Reading nanobody substitutions against a glycine cleavage H protein

A lysine on a loop, of the kind that carries the lipoyl cofactor in H proteins, is the most distinctive residue at this site on a probable glycine cleavage system H protein. The binder is a nanobody. Every structure and binding effect here is computed, and none is measured.

Target: MKVKDYDVPEDLLYTKDHEWVRLEAEEAVVGITHYAAEMLHDVVFVTLPSLGAKVEAGKAVANVESVKSVSDVFSPLSGVVTSVNQELTQHPELINQDPYGRGWFFRAKLTSLEAERGGLMDPSSYAKLLEELVAQEG

Starting nanobody: QVQLQESGGGLVQPGGSLRLSCAASGSSFGLYKMGWYRQAPGKQRELVAAITPSGSTDYADSVKGRFTISRDNAKNTVYLQMNSLKPEDTAVYYCTAVRLFSGEKYWGQGTQVTVSS

In silico complex, binder last:
Amino acid sequence: MKVKDYDVPEDLLYTKDHEWVRLEAEEAVVGITHYAAEMLHDVVFVTLPSLGAKVEAGKAVANVESVKSVSDVFSPLSGVVTSVNQELTQHPELINQDPYGRGWFFRAKLTSLEAERGGLMDPSSYAKLLEELVAQEG
Amino acid sequence: QVQLQESGGGLVQPGGSLRLSCAASGSSFGLYKMGWYRQAPGKQRELVAAITPSGSTDYADSVKGRFTISRDNAKNTVYLQMNSLKPEDTAVYYCTAVRLFSGEKYWGQGTQVTVSS
Repeated sequence: MKVKDYDVPEDLLYTKDHEWVRLEAEEAVVGITHYAAEMLHDVVFVTLPSLGAKVEAGKAVANVESVKSVSDVFSPLSGVVTSVNQELTQHPELINQDPYGRGWFFRAKLTSLEAERGGLMDPSSYAKLLEELVAQEG
Repeated sequence: QVQLQESGGGLVQPGGSLRLSCAASGSSFGLYKMGWYRQAPGKQRELVAAITPSGSTDYADSVKGRFTISRDNAKNTVYLQMNSLKPEDTAVYYCTAVRLFSGEKYWGQGTQVTVSS
């Protein structure tokens, strides 16, 4: 689905902070949305979590630097990091070019999914949030 | 545009408490990262606390465990509960609103907090 020019894949979950989650059994893949990437403009640097790091829902887990701004990225769910996208070290622009594919940040084995899943937004709820933001932008 | 109005500052003794409030108007408050900065005389303005639309928080090391940021999206208001106040907390406190990822930032007028005997 789309809101204006912003893609909202229907197979993902979202946060109000513009993170996306792809659930894969007891693991999740995490990144930032197309909207977030557009607001950043050209991404030039990303700090990713370490393998084996414990991440907690709502705590900063990564950092994105662009020509325009520097932003923390918060973990949508609690877990332990099992993989990080090392392509972003040399090619942070993949976040802009392919935010839902090659622009992924990290994968984690989830520790509290049942307790935390209800805090995530489905695609239609995230799309409504984007409609409100786009309306403010004129 | 977002307009921000702080209140709740004042004079308090060391060890005391204050609660700052910041009322926002002019747009959808719930979609902004809200925060508090402070500036003491002769010092640079520094981040004190921030809270995202989802409720994720961040604090300066100097205030962790003593200050709590919270938000009430229905009232378009962000709060800073300040406990165990010290003389070094004396500053003008500014409310901020930041559009996520774009970094566009709005500032309030500031409210004075003075911690003194």

Numbering runs sequentially along each chain, with no antibody scheme. The lysine is target K68. Substitutions always belong to the binder, and the residues they contact belong to the target. Each mutant is made from and compared with the running best, initially the starting nanobody.

1. Q: In CDR1, S28 hydrogen-bonds to target E132 and Q136, and L31 packs against L129, E132 and L133. In CDR3, G103 grazes S69. Is the S28D, L31F, G103N mutant worth pursuing for binding? A: No, it is predicted to bind far worse, and no reliable complex emerges. Aspartate near E132 could be repelled, but the three effects cannot be separated.

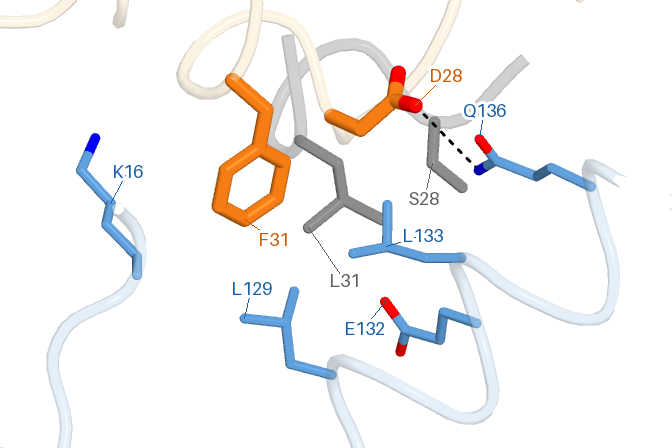
L31F and S28D near target L129, E132, L133 and Q136, with old side chains gray, new ones orange and target residues blue. Dashes in these pictures mark polar contacts in a single prediction; the description keeps to bonds found in a majority of the models.

2. Q: S54 in CDR2 hydrogen-bonds to target D17 through both side chain and backbone. How does S54R change affinity? A: It probably lowers it sharply, as the model finds no convincing pose. Although arginine complements aspartate in charge, it may be too long here, and target K16 is close by.

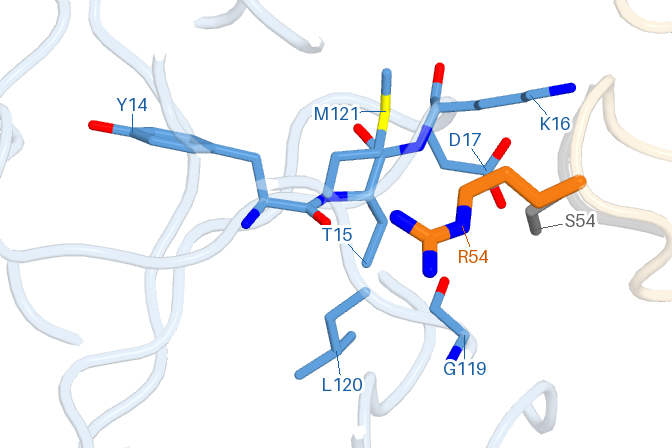
S54R laid onto the earlier pose, near target T15, K16 and D17.

3. Q: S54 bonds to target D17, while S56 bonds to the G58 backbone and lies against G58 and F74. CDR3's F101 nestles among H18, I32, A36, L40 and S71, its backbone bonded to S69. Is S54N, S56N, F101Y affinity-enhancing, affinity-reducing or affinity-neutral? A: Affinity-enhancing, by prediction, and this mutant becomes the running best. N54 bonds to the K16 backbone and keeps its own backbone bond to D17. N56 now bonds to D17, and Y101 retains the phenylalanine's contacts. The amides may suit this polar loop, though no substitution is tested alone.

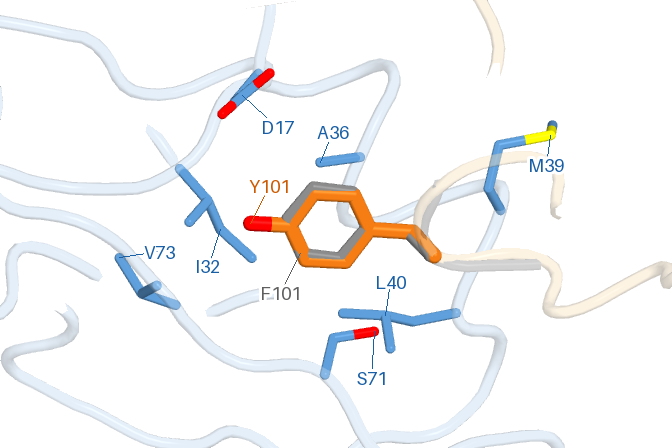
F101Y among target I32, A36, M39, L40 and S71.

4. Q: P53 rests on target K16, N54 bonds to K16 and D17, and Y101 occupies the pocket around A36 and L40. Is P53I, N54G, Y101N likely to make the binder stickier? A: No, it is predicted to be much less sticky, with no dependable pose. Losing the proline's rigidity, the amide's bond or the ring's packing could each be responsible.

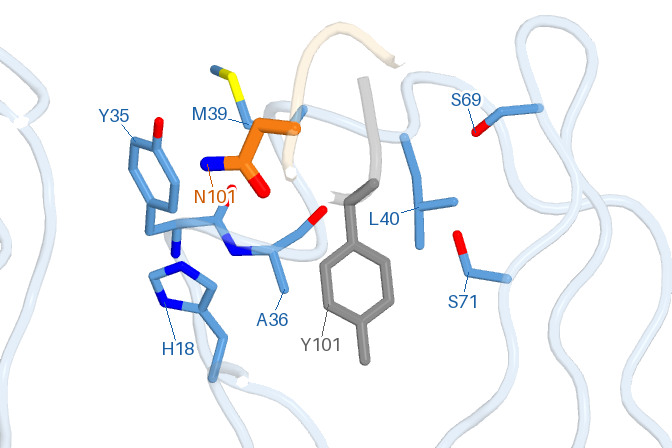
Y101N laid onto the earlier pose, near target H18, A36, L40 and S71.

5. Q: Y32 in CDR1 brushes target Q136, P53 meets K16, and N56 bonds to D17 beside G58 and F74. Does Y32F, P53V, N56L merit pursuing? A: No, computed binding is far weaker and the placement is uncertain. Leucine cannot supply the side-chain bond to D17, which may be part of the cost.

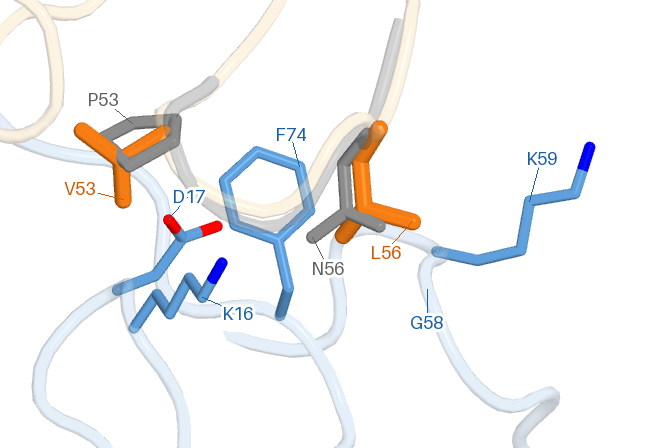
N56L and P53V laid onto the earlier pose, near target K16, D17, G58 and F74.

6. Q: N54 lies along target K16 and D17, bonding to both. What does N54F do to affinity? A: It is predicted to lower it greatly. F54 packs against T15 and D17 and keeps the backbone bond to D17, but the bond to K16 disappears. Together with S54R, this suggests that the position suits a small polar side chain.

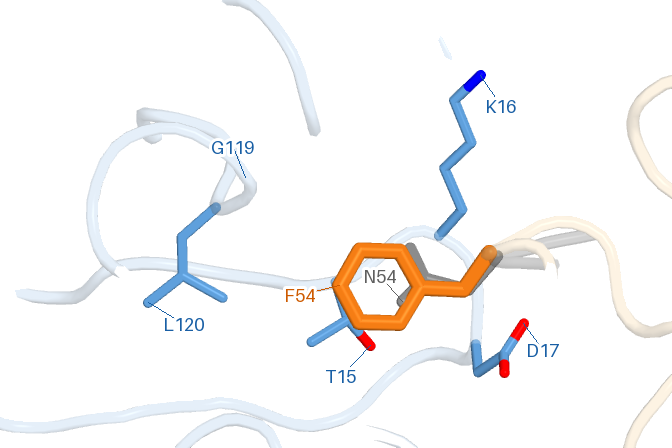
N54F beside target T15, K16 and D17.

7. Q: Y101 contacts target H18, I32, A36, L40 and S71, with a backbone bond to S69. Which category fits Y101L: enhancing, reducing or neutral? A: Strongly affinity-reducing in the prediction, which yields no trustworthy complex. Leucine is also hydrophobic, so the pocket probably needs the reach and flat face that phenylalanine and tyrosine share.

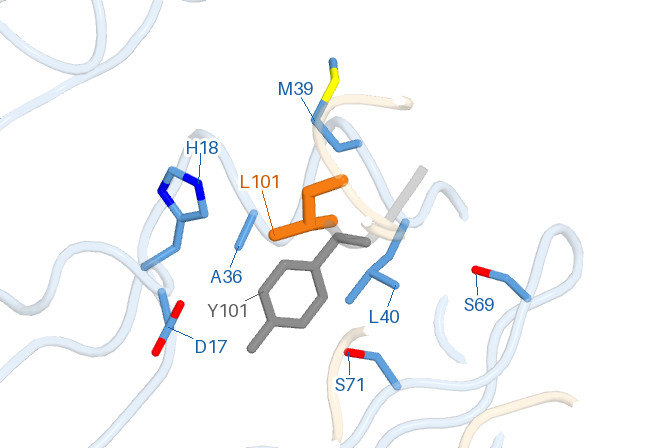
Y101L near target H18, A36, L40 and S71.

8. Q: In CDR3, L100 leans on target D17 and H18, Y101 fills the pocket, and S102 touches M39. Will L100V, Y101R, S102P make the binder stickier? A: No, it is expected to be far less sticky, and its pose is unresolved. A charge in a largely nonpolar pocket is a plausible cause, though proline could also distort the loop.

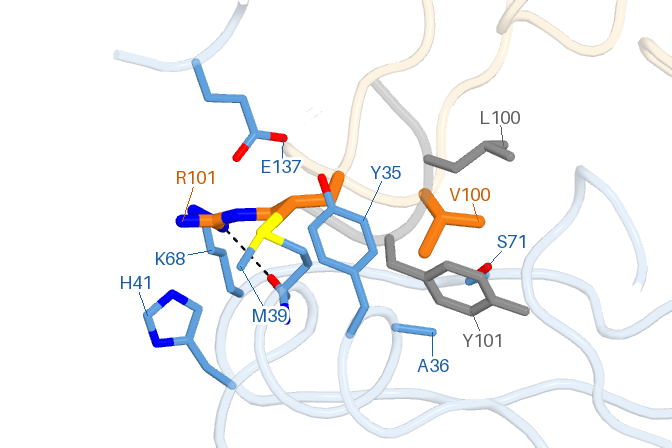
Y101R and L100V with target Y35, A36, M39 and S71.

9. Q: S28 bonds to target Q136, Y32 only skims it, and CDR2's T52 bonds to D17 while packing against D17 and F74. Is S28Q, Y32Q, T52N worth taking further? A: No, predicted binding falls steeply. The binder shifts: Q32 bonds to the V70 backbone, and P53 and L100 reach F74. However, Q28 has no stable partner, N52 loses D17, and L31 leaves the helix bearing L129 and L133. The new contacts apparently fail to replace the old.

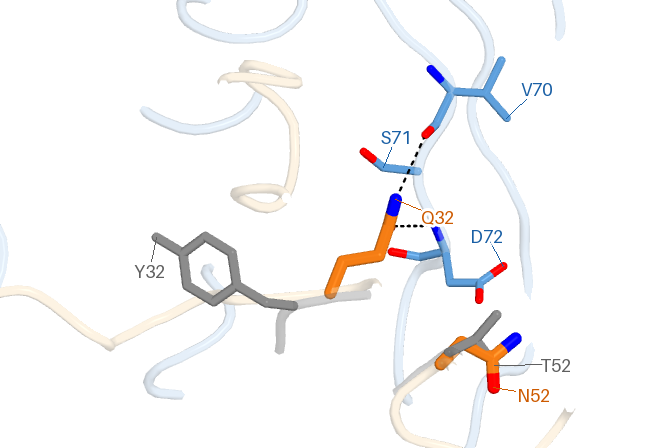
Y32Q and T52N near target V70, S71 and D72, with the old binder laid onto the new pose.

10. Q: L31 lies against target L129, E132 and L133, Y32 grazes Q136, and G103 has no lasting contact. How does L31R, Y32F, G103R alter affinity? A: It probably lowers it a great deal, since no credible pose is computed. The arginines may crowd the interface, but there are no contacts to confirm this.

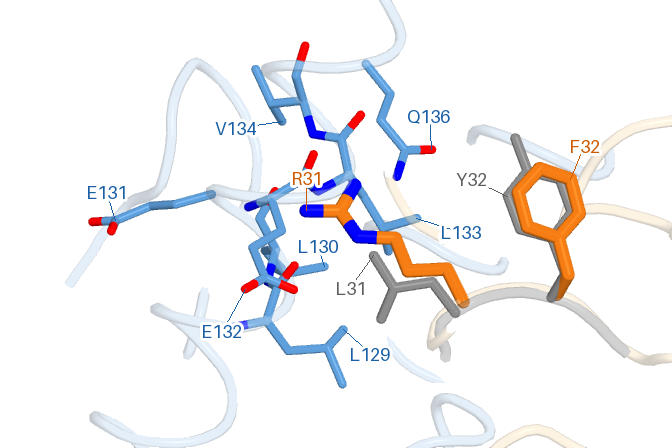
L31R and Y32F laid onto the earlier pose, near target L129, E132, L133 and Q136.

11. Q: Y32 brushes target Q136, P53 rests on K16, and N54 bonds to K16 and D17. Does Y32R, P53R, N54S count as enhancing, reducing or neutral? A: Reducing, by a large predicted margin. In a shifted pose, R53 forms a salt bridge with D17 but sits near the like-charged K16. S54 loses steady contact, R32 scarcely reaches V70 and S71, and L31 comes off its helix. The salt bridge seems too little compensation.

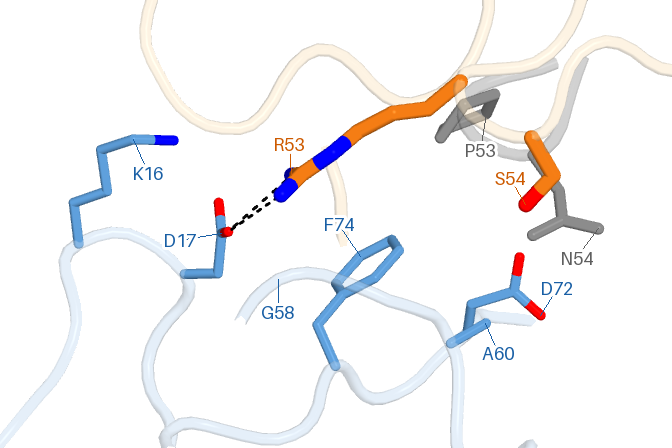
P53R and N54S near target K16, D17 and F74, with the old binder laid onto the new pose.

12. Q: L31 packs against target L129, E132 and L133. Is L31G likely to make the binder stickier? A: Yes, it is predicted to be stickier, and it becomes the running best. G31 only grazes L133, but over in CDR3, S102 now meets K68 and E104 forms a salt bridge with it. Removing the leucine may let the binder settle in a way that favors those contacts.

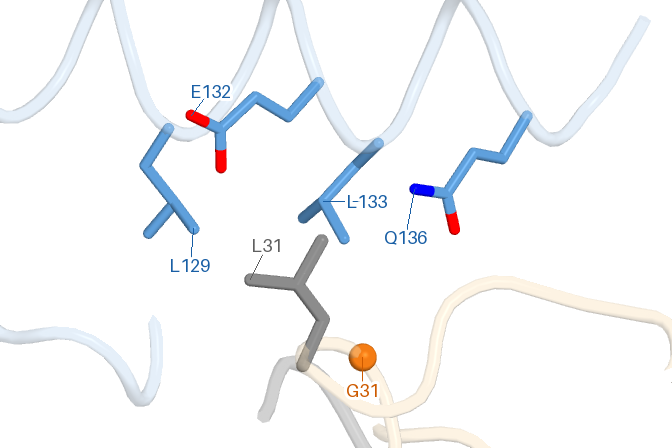
L31G opposite target L129, E132, L133 and Q136.

13. Q: S28 hydrogen-bonds to target Q136. Is S28G worth pursuing? A: Not for binding, which is predicted to stay about the same, so the running best is kept. G28 bonds to Q136 through its backbone, suggesting that the hydroxyl is dispensable.

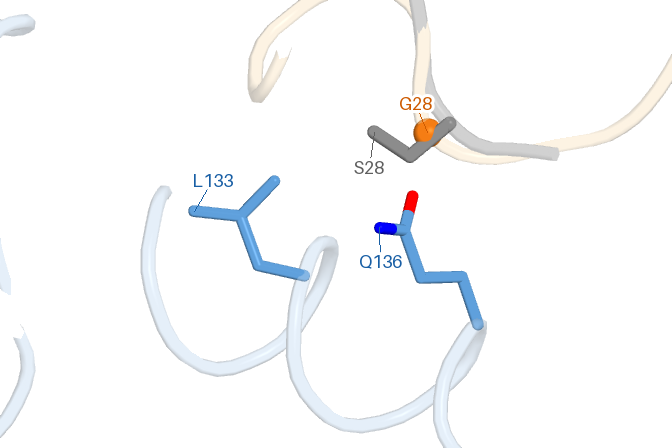
S28G near target L133 and Q136.

14. Q: S28 bonds to target Q136, G31 skims L133, and N56 bonds to D17 beside G58 and F74. How does S28T, G31Y, N56D affect affinity? A: The model predicts a large drop. T28 hardly reaches Q136, Y31 packs against K16, L129 and L133, and D56 forms a salt bridge with K59. CDR2 rearranges: N54 gains bonds to D17 and G58, but T52 loses D17 and P53 trades K16 for F74. That disturbance may outweigh the gains.

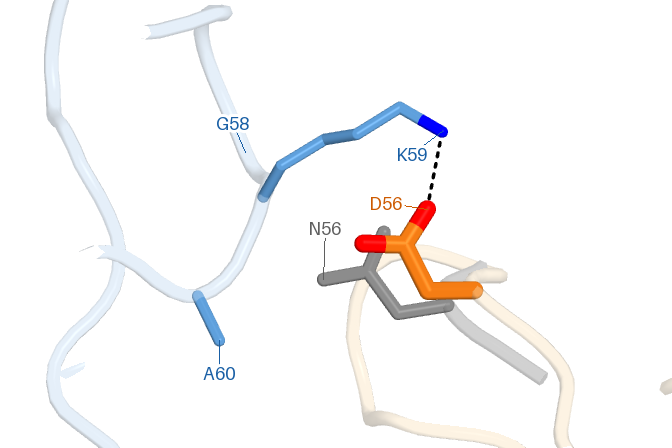
N56D near target G58, K59 and A60, with the old binder laid onto the new pose.

15. Q: S102 touches target M39 and K68, G103 grazes S69, and E104 pairs with K68. Is S102A, G103A, E104Y enhancing, reducing or neutral? A: Heavily affinity-reducing, as computed, with no settled pose. Tyrosine cannot keep the salt bridge, and alanine may restrict a turn that glycine allows. Either could contribute.

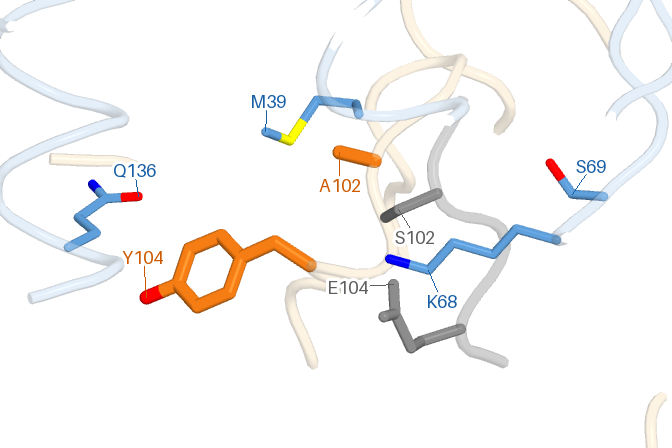
S102A and E104Y near target M39, K68 and S69.

16. Q: S27 brushes target Q136, S28 bonds to it, and S102 sits against M39 and K68. Should S27L, S28D, S102Y make the binder stickier? A: No, much less sticky by prediction, and the model cannot place it reliably. Bulk at 102 or charge at 28 might be responsible, but neither is isolated.

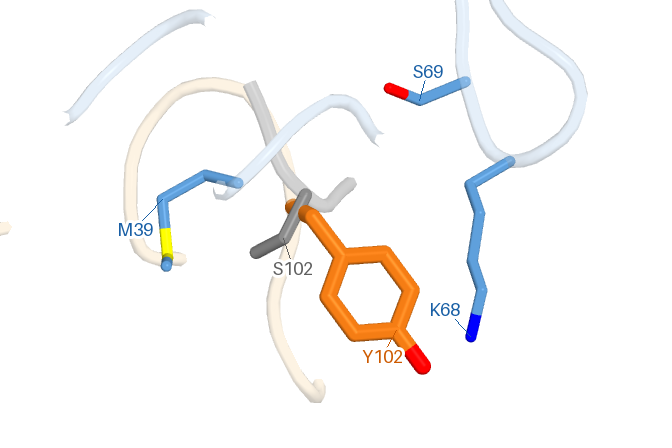
S102Y near target M39, K68 and S69.

17. Q: S28 bonds to target Q136, F29 has no steady partner, and CDR3's R99 packs against E137 and forms a salt bridge with it. Is S28G, F29M, R99K worth pursuing? A: Yes, it is predicted to bind better and becomes the running best. G28 just grazes Q136, M29 still has no stable contact, and K99 keeps the salt bridge. Since S28G alone is neutral, F29M or R99K may be responsible, but the contacts do not explain the gain.

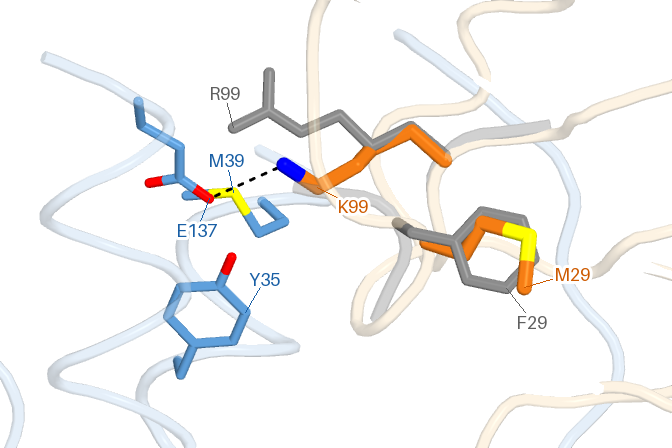
R99K and F29M with target Y35, M39 and E137.

18. Q: G28 and G31 lightly touch target Q136 and L133, respectively, and L100 leans on D17 and H18. How does G28A, G31A, L100Y change affinity? A: It is predicted to lower it sharply. The alanines add no packing. Y100 leaves H18, lies against D17 and F74, and bonds to the D72 backbone, while Y101 loses I32 and E104 loses K68. The larger ring may pull CDR3 out of place, though the alanines could share the blame.

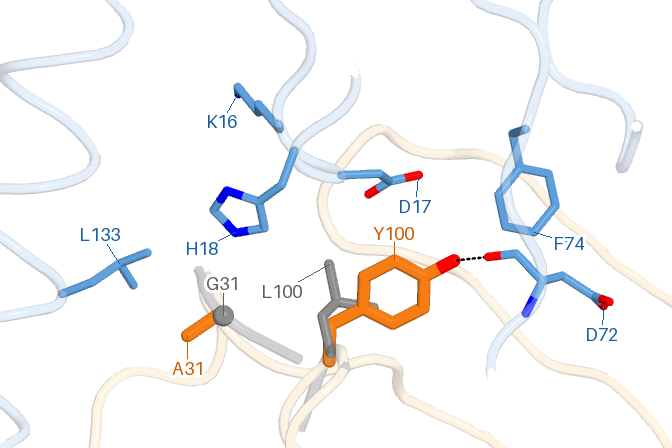
L100Y and G31A near target D17, H18, D72, F74 and L133.

The best design overall is mutant 17, which carries S28G, F29M, L31G, S54N, S56N, R99K and F101Y. It is predicted to bind far better than the starting nanobody, with a confidently modelled interface.

Final nanobody: QVQLQESGGGLVQPGGSLRLSCAASGSGMGGYKMGWYRQAPGKQRELVAAITPNGNTDYADSVKGRFTISRDNAKNTVYLQMNSLKPEDTAVYYCTAVKLYSGEKYWGQGTQVTVSS

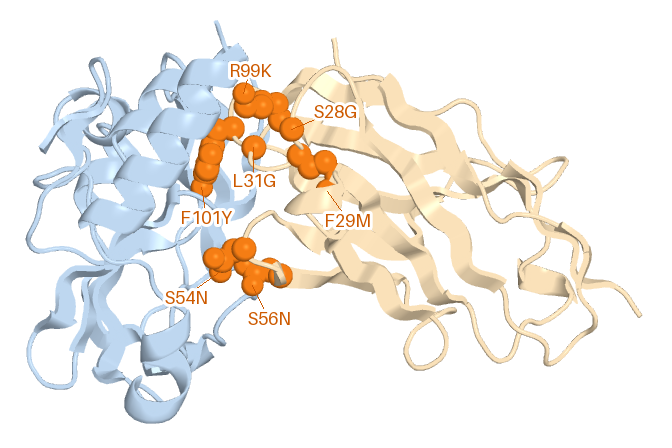
The whole final complex, with the target pale blue, the binder pale orange and side chains that differ from the start as orange spheres.

The predictions favor a binder that engages this target mainly through CDR2 and CDR3. Binder position 101 needs an aromatic ring, tyrosine or phenylalanine, in the pocket formed by target H18, I32, A36, L40 and S71, with its backbone bonded to S69. Beside it, L100 covers target D17 and H18, and the small S102 meets M39. Complementary charges flank these residues, with binder K99 facing target E137 and binder E104 facing target K68.

In CDR2, the predictions favor compact, neutral polar side chains: T52, N54 and N56 bond to the target's K16 and D17 loop, while P53 rests on K16. CDR1 does best with a light touch, with glycine at 31, glycine or serine at 28, and S27 bonding to target Q136.

The clearest things to avoid, on these predictions, are arginine or phenylalanine at binder position 54 and leucine in place of the ring at 101. Replacing P53 or enlarging 102 or 103 also fares badly, though only ever alongside other substitutions. New salt bridges or extra packing do not appear to pay when the established CDR2 and CDR3 contacts are disturbed.